# Substitutions in a nanobody against a Caldilineaceae BON domain protein

The binder covers a surface made of a helix, the loop that follows it and the adjoining strands, on a BON domain-containing protein from a Caldilineaceae bacterium. Nothing here is assayed: all structures and all effects on binding are model predictions.

Target sequence, possibly one domain of the protein: MVKVSNNAAEKMVAWRVRDAMARHPSLNSASARIDVRTERNEAGQLVVVLHGWTLDEQLHRLAFRLAMNATACPVQIKLATADKPETKQRRKQKSDAAHI

Starting nanobody (VHH): EVQLAESGGGLVEPGGSLRLSCAASGRVSNINAMGWGRQAPGKQRELVATINTNGYTDYVDSVKGRFTISRDNAKNTVYLQMNSLKPEDTAVYYCNALFVTSEYRQAESWGQGTQVTVSS

Numbering is sequential along each chain and follows no antibody scheme. On the target, the helix carries E57, H60, R61, F64, M68 and N69, the loop runs from T71 to P74, and the next strand carries V75 and I77. Each round makes two substitutions in the reference, the best binder so far.

## Round 1: N54->H and Y104->H

With N54->H and Y104->H, predicted affinity falls sharply, and the starting design remains the reference. In CDR2, N54 hydrogen-bonds to the backbone of target N69. In CDR3, Y104 bonds to the backbone of target E57 and rests against H60 and R61. Histidine may reproduce neither geometry, but the variant has no reliable pose to inspect.

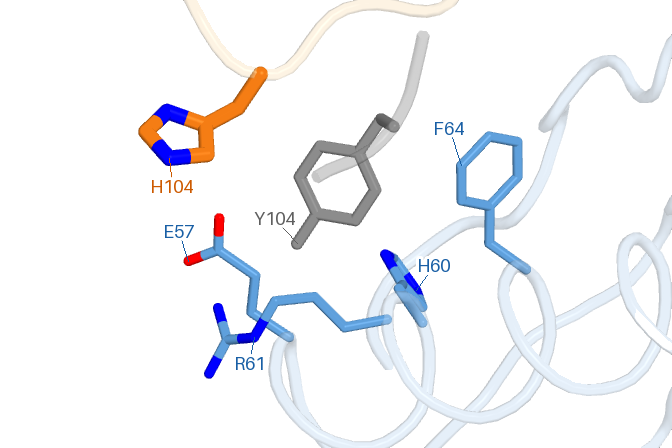
Y104->H overlaid on the earlier pose near target E57, H60, R61 and F64, with the old side chain gray, the new one orange and target residues blue. These views use one predicted model apiece and draw its polar contacts as dashes; the description keeps to bonds found in a majority of the models.

## Round 2: Y104->R and Q106->M

The Y104->R, Q106->M variant is predicted to engage the target far less strongly than the reference, and is dropped. Q106 in CDR3 lies against target F64 and M68 and hydrogen-bonds to the V75 backbone. Methionine lacks its amide, while arginine at 104 would bring positive charge near target R61. Either could explain why no dependable complex emerges.

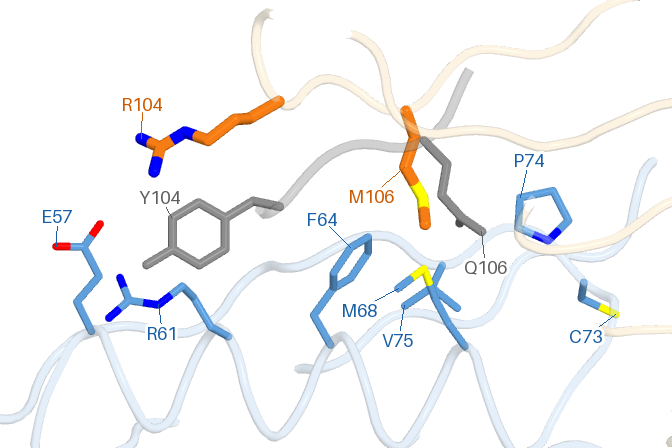
Q106->M and Y104->R overlaid on the earlier pose near target E57, R61, F64, M68 and V75.

## Round 3: Y104->F and E108->R

Given Y104->F and E108->R, predicted binding rises, and this variant becomes the reference. F104 gives up the bond to target E57 but contacts F64 and I77 as well as H60 and R61, suggesting that a nonpolar ring suits this patch. At the end of CDR3, R108 loses the glutamate's bond to target Q45 and only grazes P74. Binder N32 also gains a bond to the target M68 backbone. Neither substitution can be credited alone.

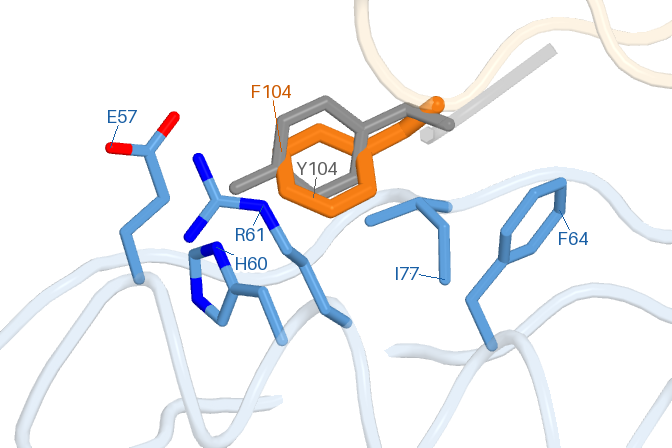
Y104->F beside target E57, H60, R61, F64 and I77.

## Round 4: A33->F and Y56->L

A33->F with Y56->L is a probable large impairment of modelled binding, and the reference stands. A33 in CDR1 just reaches target A72, where a phenyl ring may not fit. Y56 in CDR2 spreads over target R16, N69, A70 and T71, a surface leucine would probably cover less well. The variant cannot be placed with confidence.

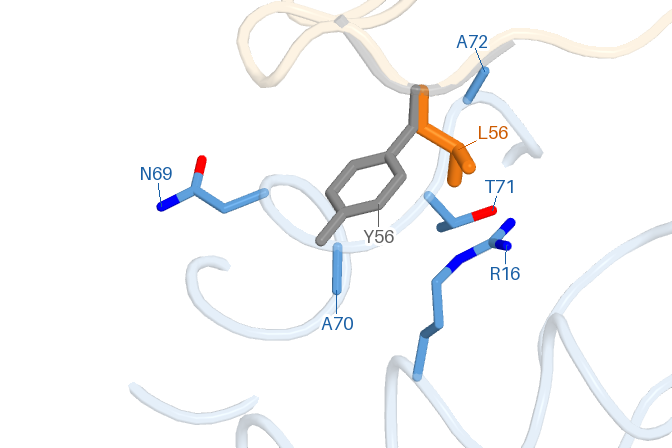
Y56->L overlaid on the earlier pose near target R16 and N69 to A72.

## Round 5: T50->I and F104->Y

On the model's reading, T50->I with F104->Y is a loss for binding, so neither is kept. I50 in CDR2 presses on target A72, which threonine only brushes. Y104 keeps the phenylalanine's contacts and adds a hydrogen bond to target E57. These apparent gains do not explain the result, although binder N32 loses its bond to the target M68 backbone.

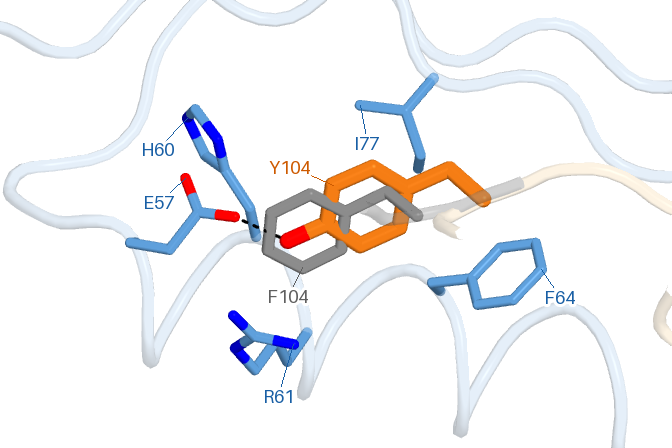
F104->Y beside target E57, H60, R61, F64 and I77.

## Round 6: A33->F and N54->D

The predicted outcome of A33->F and N54->D is a large loss of binding, with no credible pose, and the pair is discarded. Crowding at target A72 is again a possible cause. Aspartate also lacks the amide with which N54 can donate a hydrogen bond to the target N69 backbone.

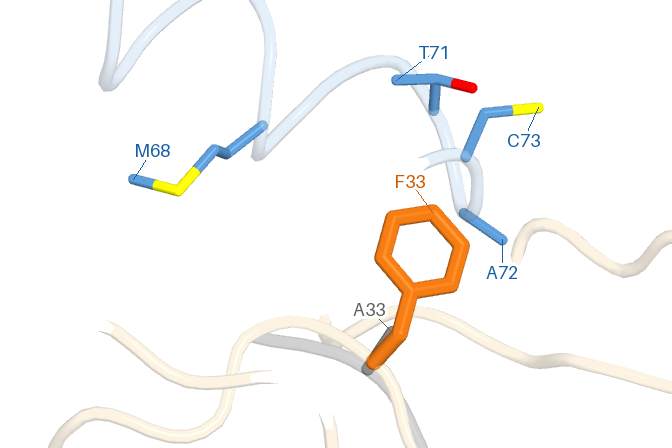
A33->F overlaid on the earlier pose near target M68, T71, A72 and C73.

## Round 7: N32->D and Y56->M

With N32->D and Y56->M, computed affinity falls steeply, leaving the reference unchanged. N32 in CDR1 touches target M68 and bonds to its backbone, where a carboxylate could be repelled by the carbonyl oxygen. Methionine removes the flat ring that Y56 lays over target R16 and N69 to T71. Without a trustworthy pose, both explanations remain inferences.

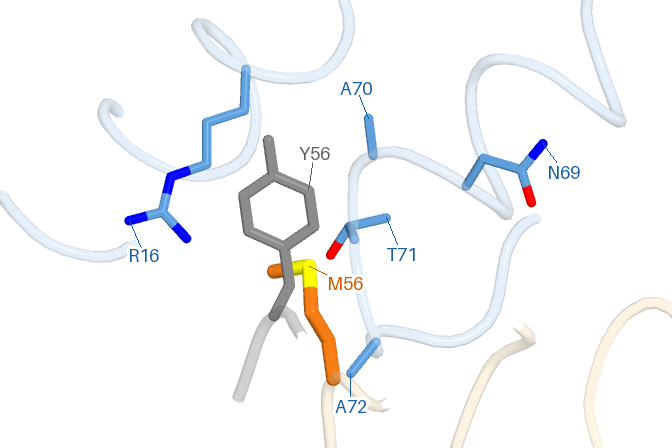
Y56->M near target R16 and N69 to A72.

## Round 8: T101->V and R105->Q

The T101->V, R105->Q variant is predicted to engage the target more strongly than the reference, and replaces it. Both positions lie in CDR3. Residue 101 makes no persistent target contact before or after, and residue 105 only skims target F64 in both forms. The contacts do not explain the gain; an effect on loop shape or charge is possible.

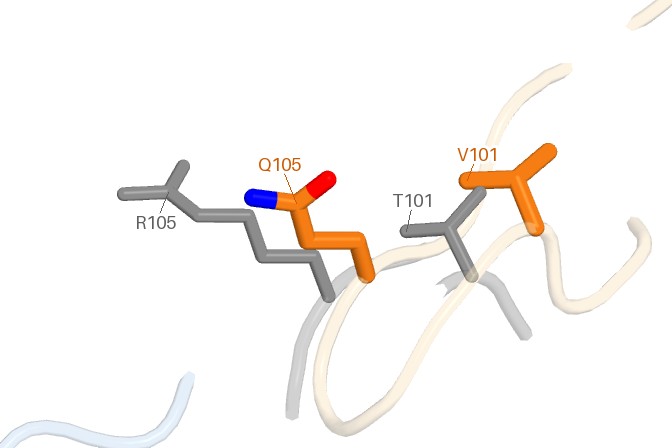
R105->Q and T101->V, with no target residue close enough to be drawn.

## Round 9: L98->A and F104->L

Given L98->A and F104->L, predicted binding drops sharply, and the reference is retained. L98 in CDR3 sits against target P74, a contact the shorter alanine loses. L104 touches the same target residues as phenylalanine, though without an aromatic face. The pose shifts, and binder T50 takes over from N52 against target A72. Smaller side chains may seat CDR3 less securely.

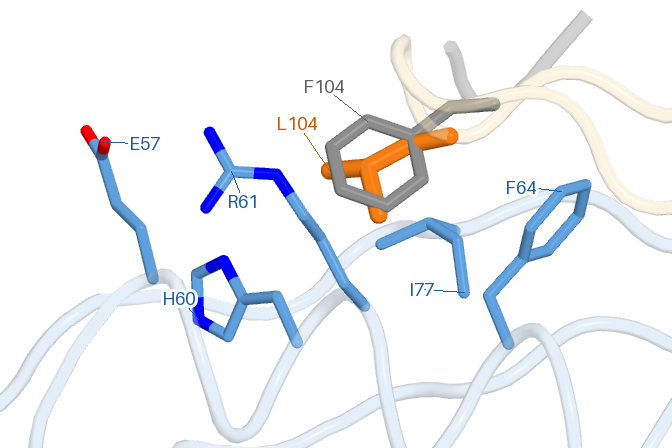
F104->L beside target E57, H60, R61, F64 and I77.

## Round 10: I51->M and N54->Y

I51->M with N54->Y is a probable impairment of modelled binding and is not carried forward. In CDR2, M51 loses the isoleucine's marginal contact with target A72. Y54 leans on target N69 and hydrogen-bonds to it, but the backbone bond made by asparagine is gone. That particular bond may matter more than added contact.

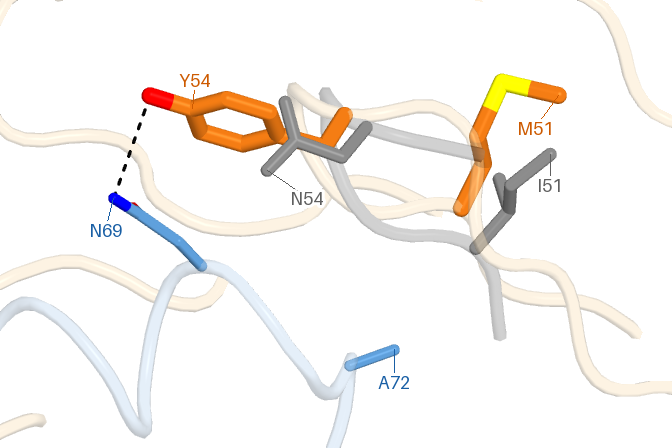
N54->Y and I51->M near target N69 and A72.

## Round 11: N52->P and V100->P

By prediction, N52->P with V100->P is a major loss for binding, and the reference holds. N52 in CDR2 bonds to the backbones of target M68, N69 and T71 and lies against T71 and A72. V100 in CDR3 contacts target M68. Proline cannot donate hydrogen bonds and may distort both loops, consistent with the lack of a settled pose.

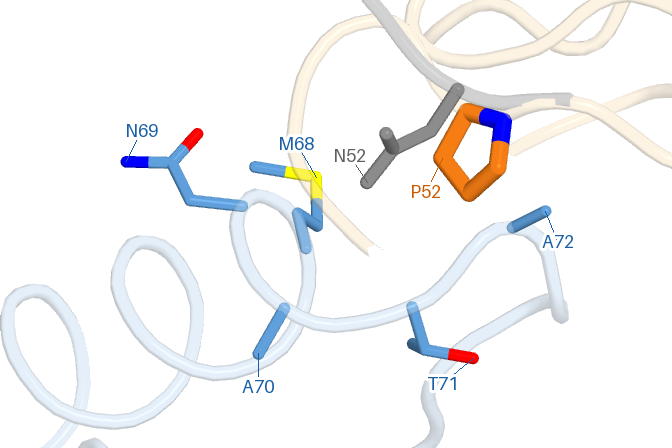
N52->P overlaid on the earlier pose near target M68 to A72.

## Round 12: N52->D and R108->N

The computed outcome of N52->D and R108->N is a large loss of binding, without a reliable pose, so both are dropped. R108 only grazes target Q45 and P74, which makes position 52 the likelier cause. Aspartate keeps the size of asparagine but would face the target helix's terminal carbonyls with a negative charge and no donor.

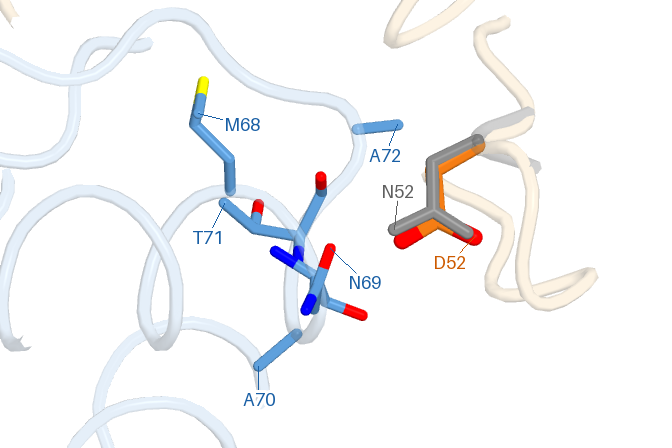
N52->D overlaid on the earlier pose near target M68 to A72.

## Round 13: N32->Q and F99->R

With N32->Q and F99->R, predicted affinity rises, giving a new reference. Q32 keeps the contact and backbone bond with target M68 and adds a bond to the T71 backbone, plausibly through its longer reach. Position 99 in CDR3 has no lasting target contact in either form, and binder Q106 loses touch with target M68. The new bond is a reasonable explanation, though an indirect effect of R99 cannot be excluded.

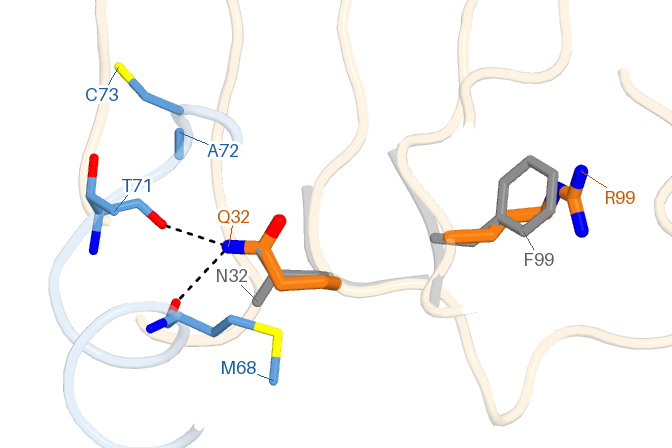
N32->Q and F99->R near target M68, T71, A72 and C73.

## Round 14: D58->E and L98->V

The D58->E, L98->V variant is predicted to engage the target much less strongly than the reference, and is set aside. In CDR2, D58 only brushes target C73, whereas E58 rests on A72 and C73; binder T50 also meets A72. However, V98 no longer holds target P74, and binder Q32 loses its backbone bonds to target M68 and T71. These losses appear to outweigh the additions.

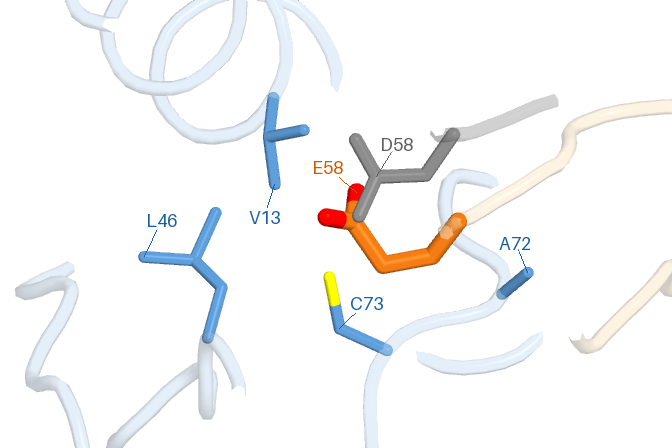
D58->E near target V13, L46, A72 and C73.

## Round 15: E103->Q and F104->Y

Given E103->Q and F104->Y, predicted binding drops, and the reference stays. In CDR3, Q103 still touches target R61 but trades the salt bridge for a hydrogen bond to E57. Y104 keeps the ring contacts and adds bonds to target E57 and the R61 backbone. The new bonds may not repay the lost charge pair or the cost of burying a hydroxyl.

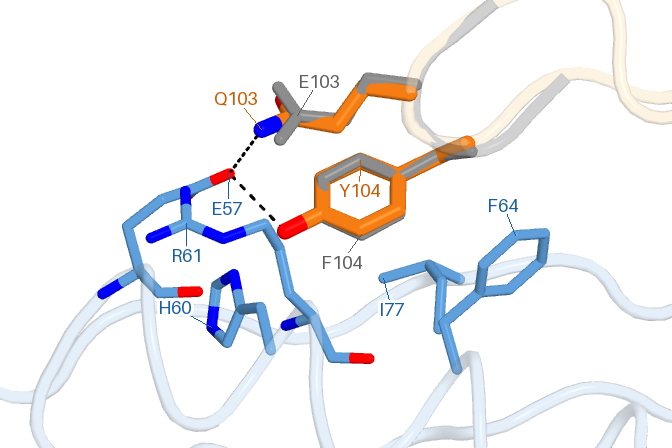
F104->Y and E103->Q beside target E57, H60, R61, F64 and I77.

## Round 16: Q32->T and Q106->R

Q32->T with Q106->R is a probable severe impairment of modelled binding, and neither is adopted. Threonine is likely too short to bridge the backbones of target M68 and T71. Arginine would put a long, charged side chain where Q106 meets target F64 and the V75 backbone. No convincing pose is available to separate these effects.

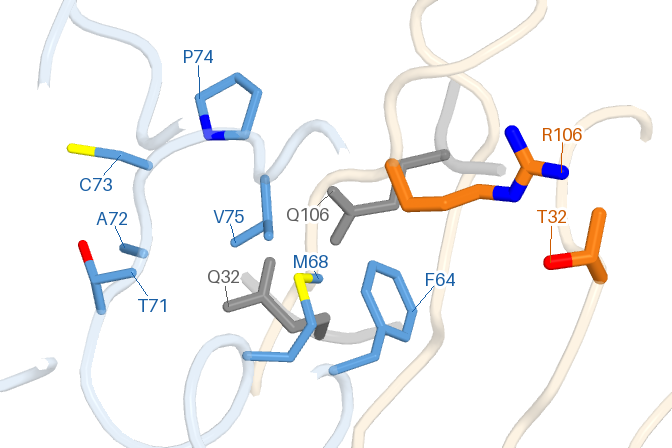
Q106->R and Q32->T near target F64, M68 and T71 to V75.

## The resulting design

The best design is that of round 13, carrying N32->Q, F99->R, T101->V, Y104->F, R105->Q and E108->R. Its predicted binding is far better than that of the start, and its modelled interface is moderately confident.

Final sequence: EVQLAESGGGLVEPGGSLRLSCAASGRVSNIQAMGWGRQAPGKQRELVATINTNGYTDYVDSVKGRFTISRDNAKNTVYLQMNSLKPEDTAVYYCNALRVVSEFQQARSWGQGTQVTVSS

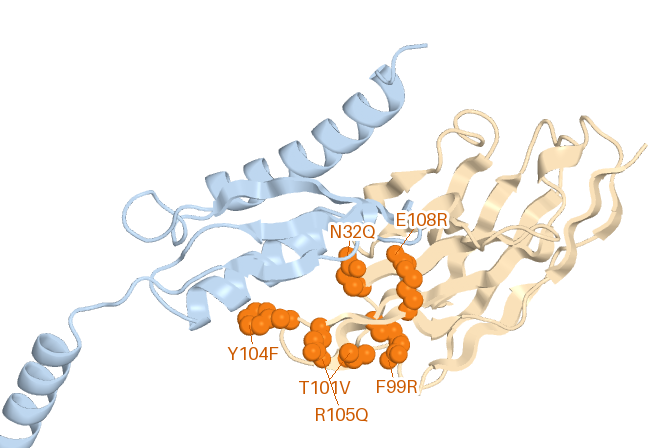
The final complex, with the target pale blue, the binder pale orange and side chains that differ from the start as orange spheres.

## What the predictions favor

Because substitutions come in pairs, preferences at single positions are inferred. The predictions favor neutral amides against the target's exposed backbone: binder Q32, N52 and N54 at target M68, N69 and T71, and binder Q106 at target V75.

Around these bonds, they favor phenylalanine at binder position 104 against target H60, R61, F64 and I77, and glutamate at 103 to pair with target R61. Binder Y56 supplies a ring over target R16, N69 and A70, while binder L98 and V100 provide nonpolar contact with target P74 and M68. Binder position 33, beside target A72, appears best kept small.

The predictions disfavor acidic replacements for the amides at 32, 52 and 54, prolines at 52 and 100, a shorter side chain at 98, and loss of the rings at 56 and 104. Extra contacts alone are a poor guide, since both variants that restore tyrosine at 104 add hydrogen bonds there yet are predicted to bind less well.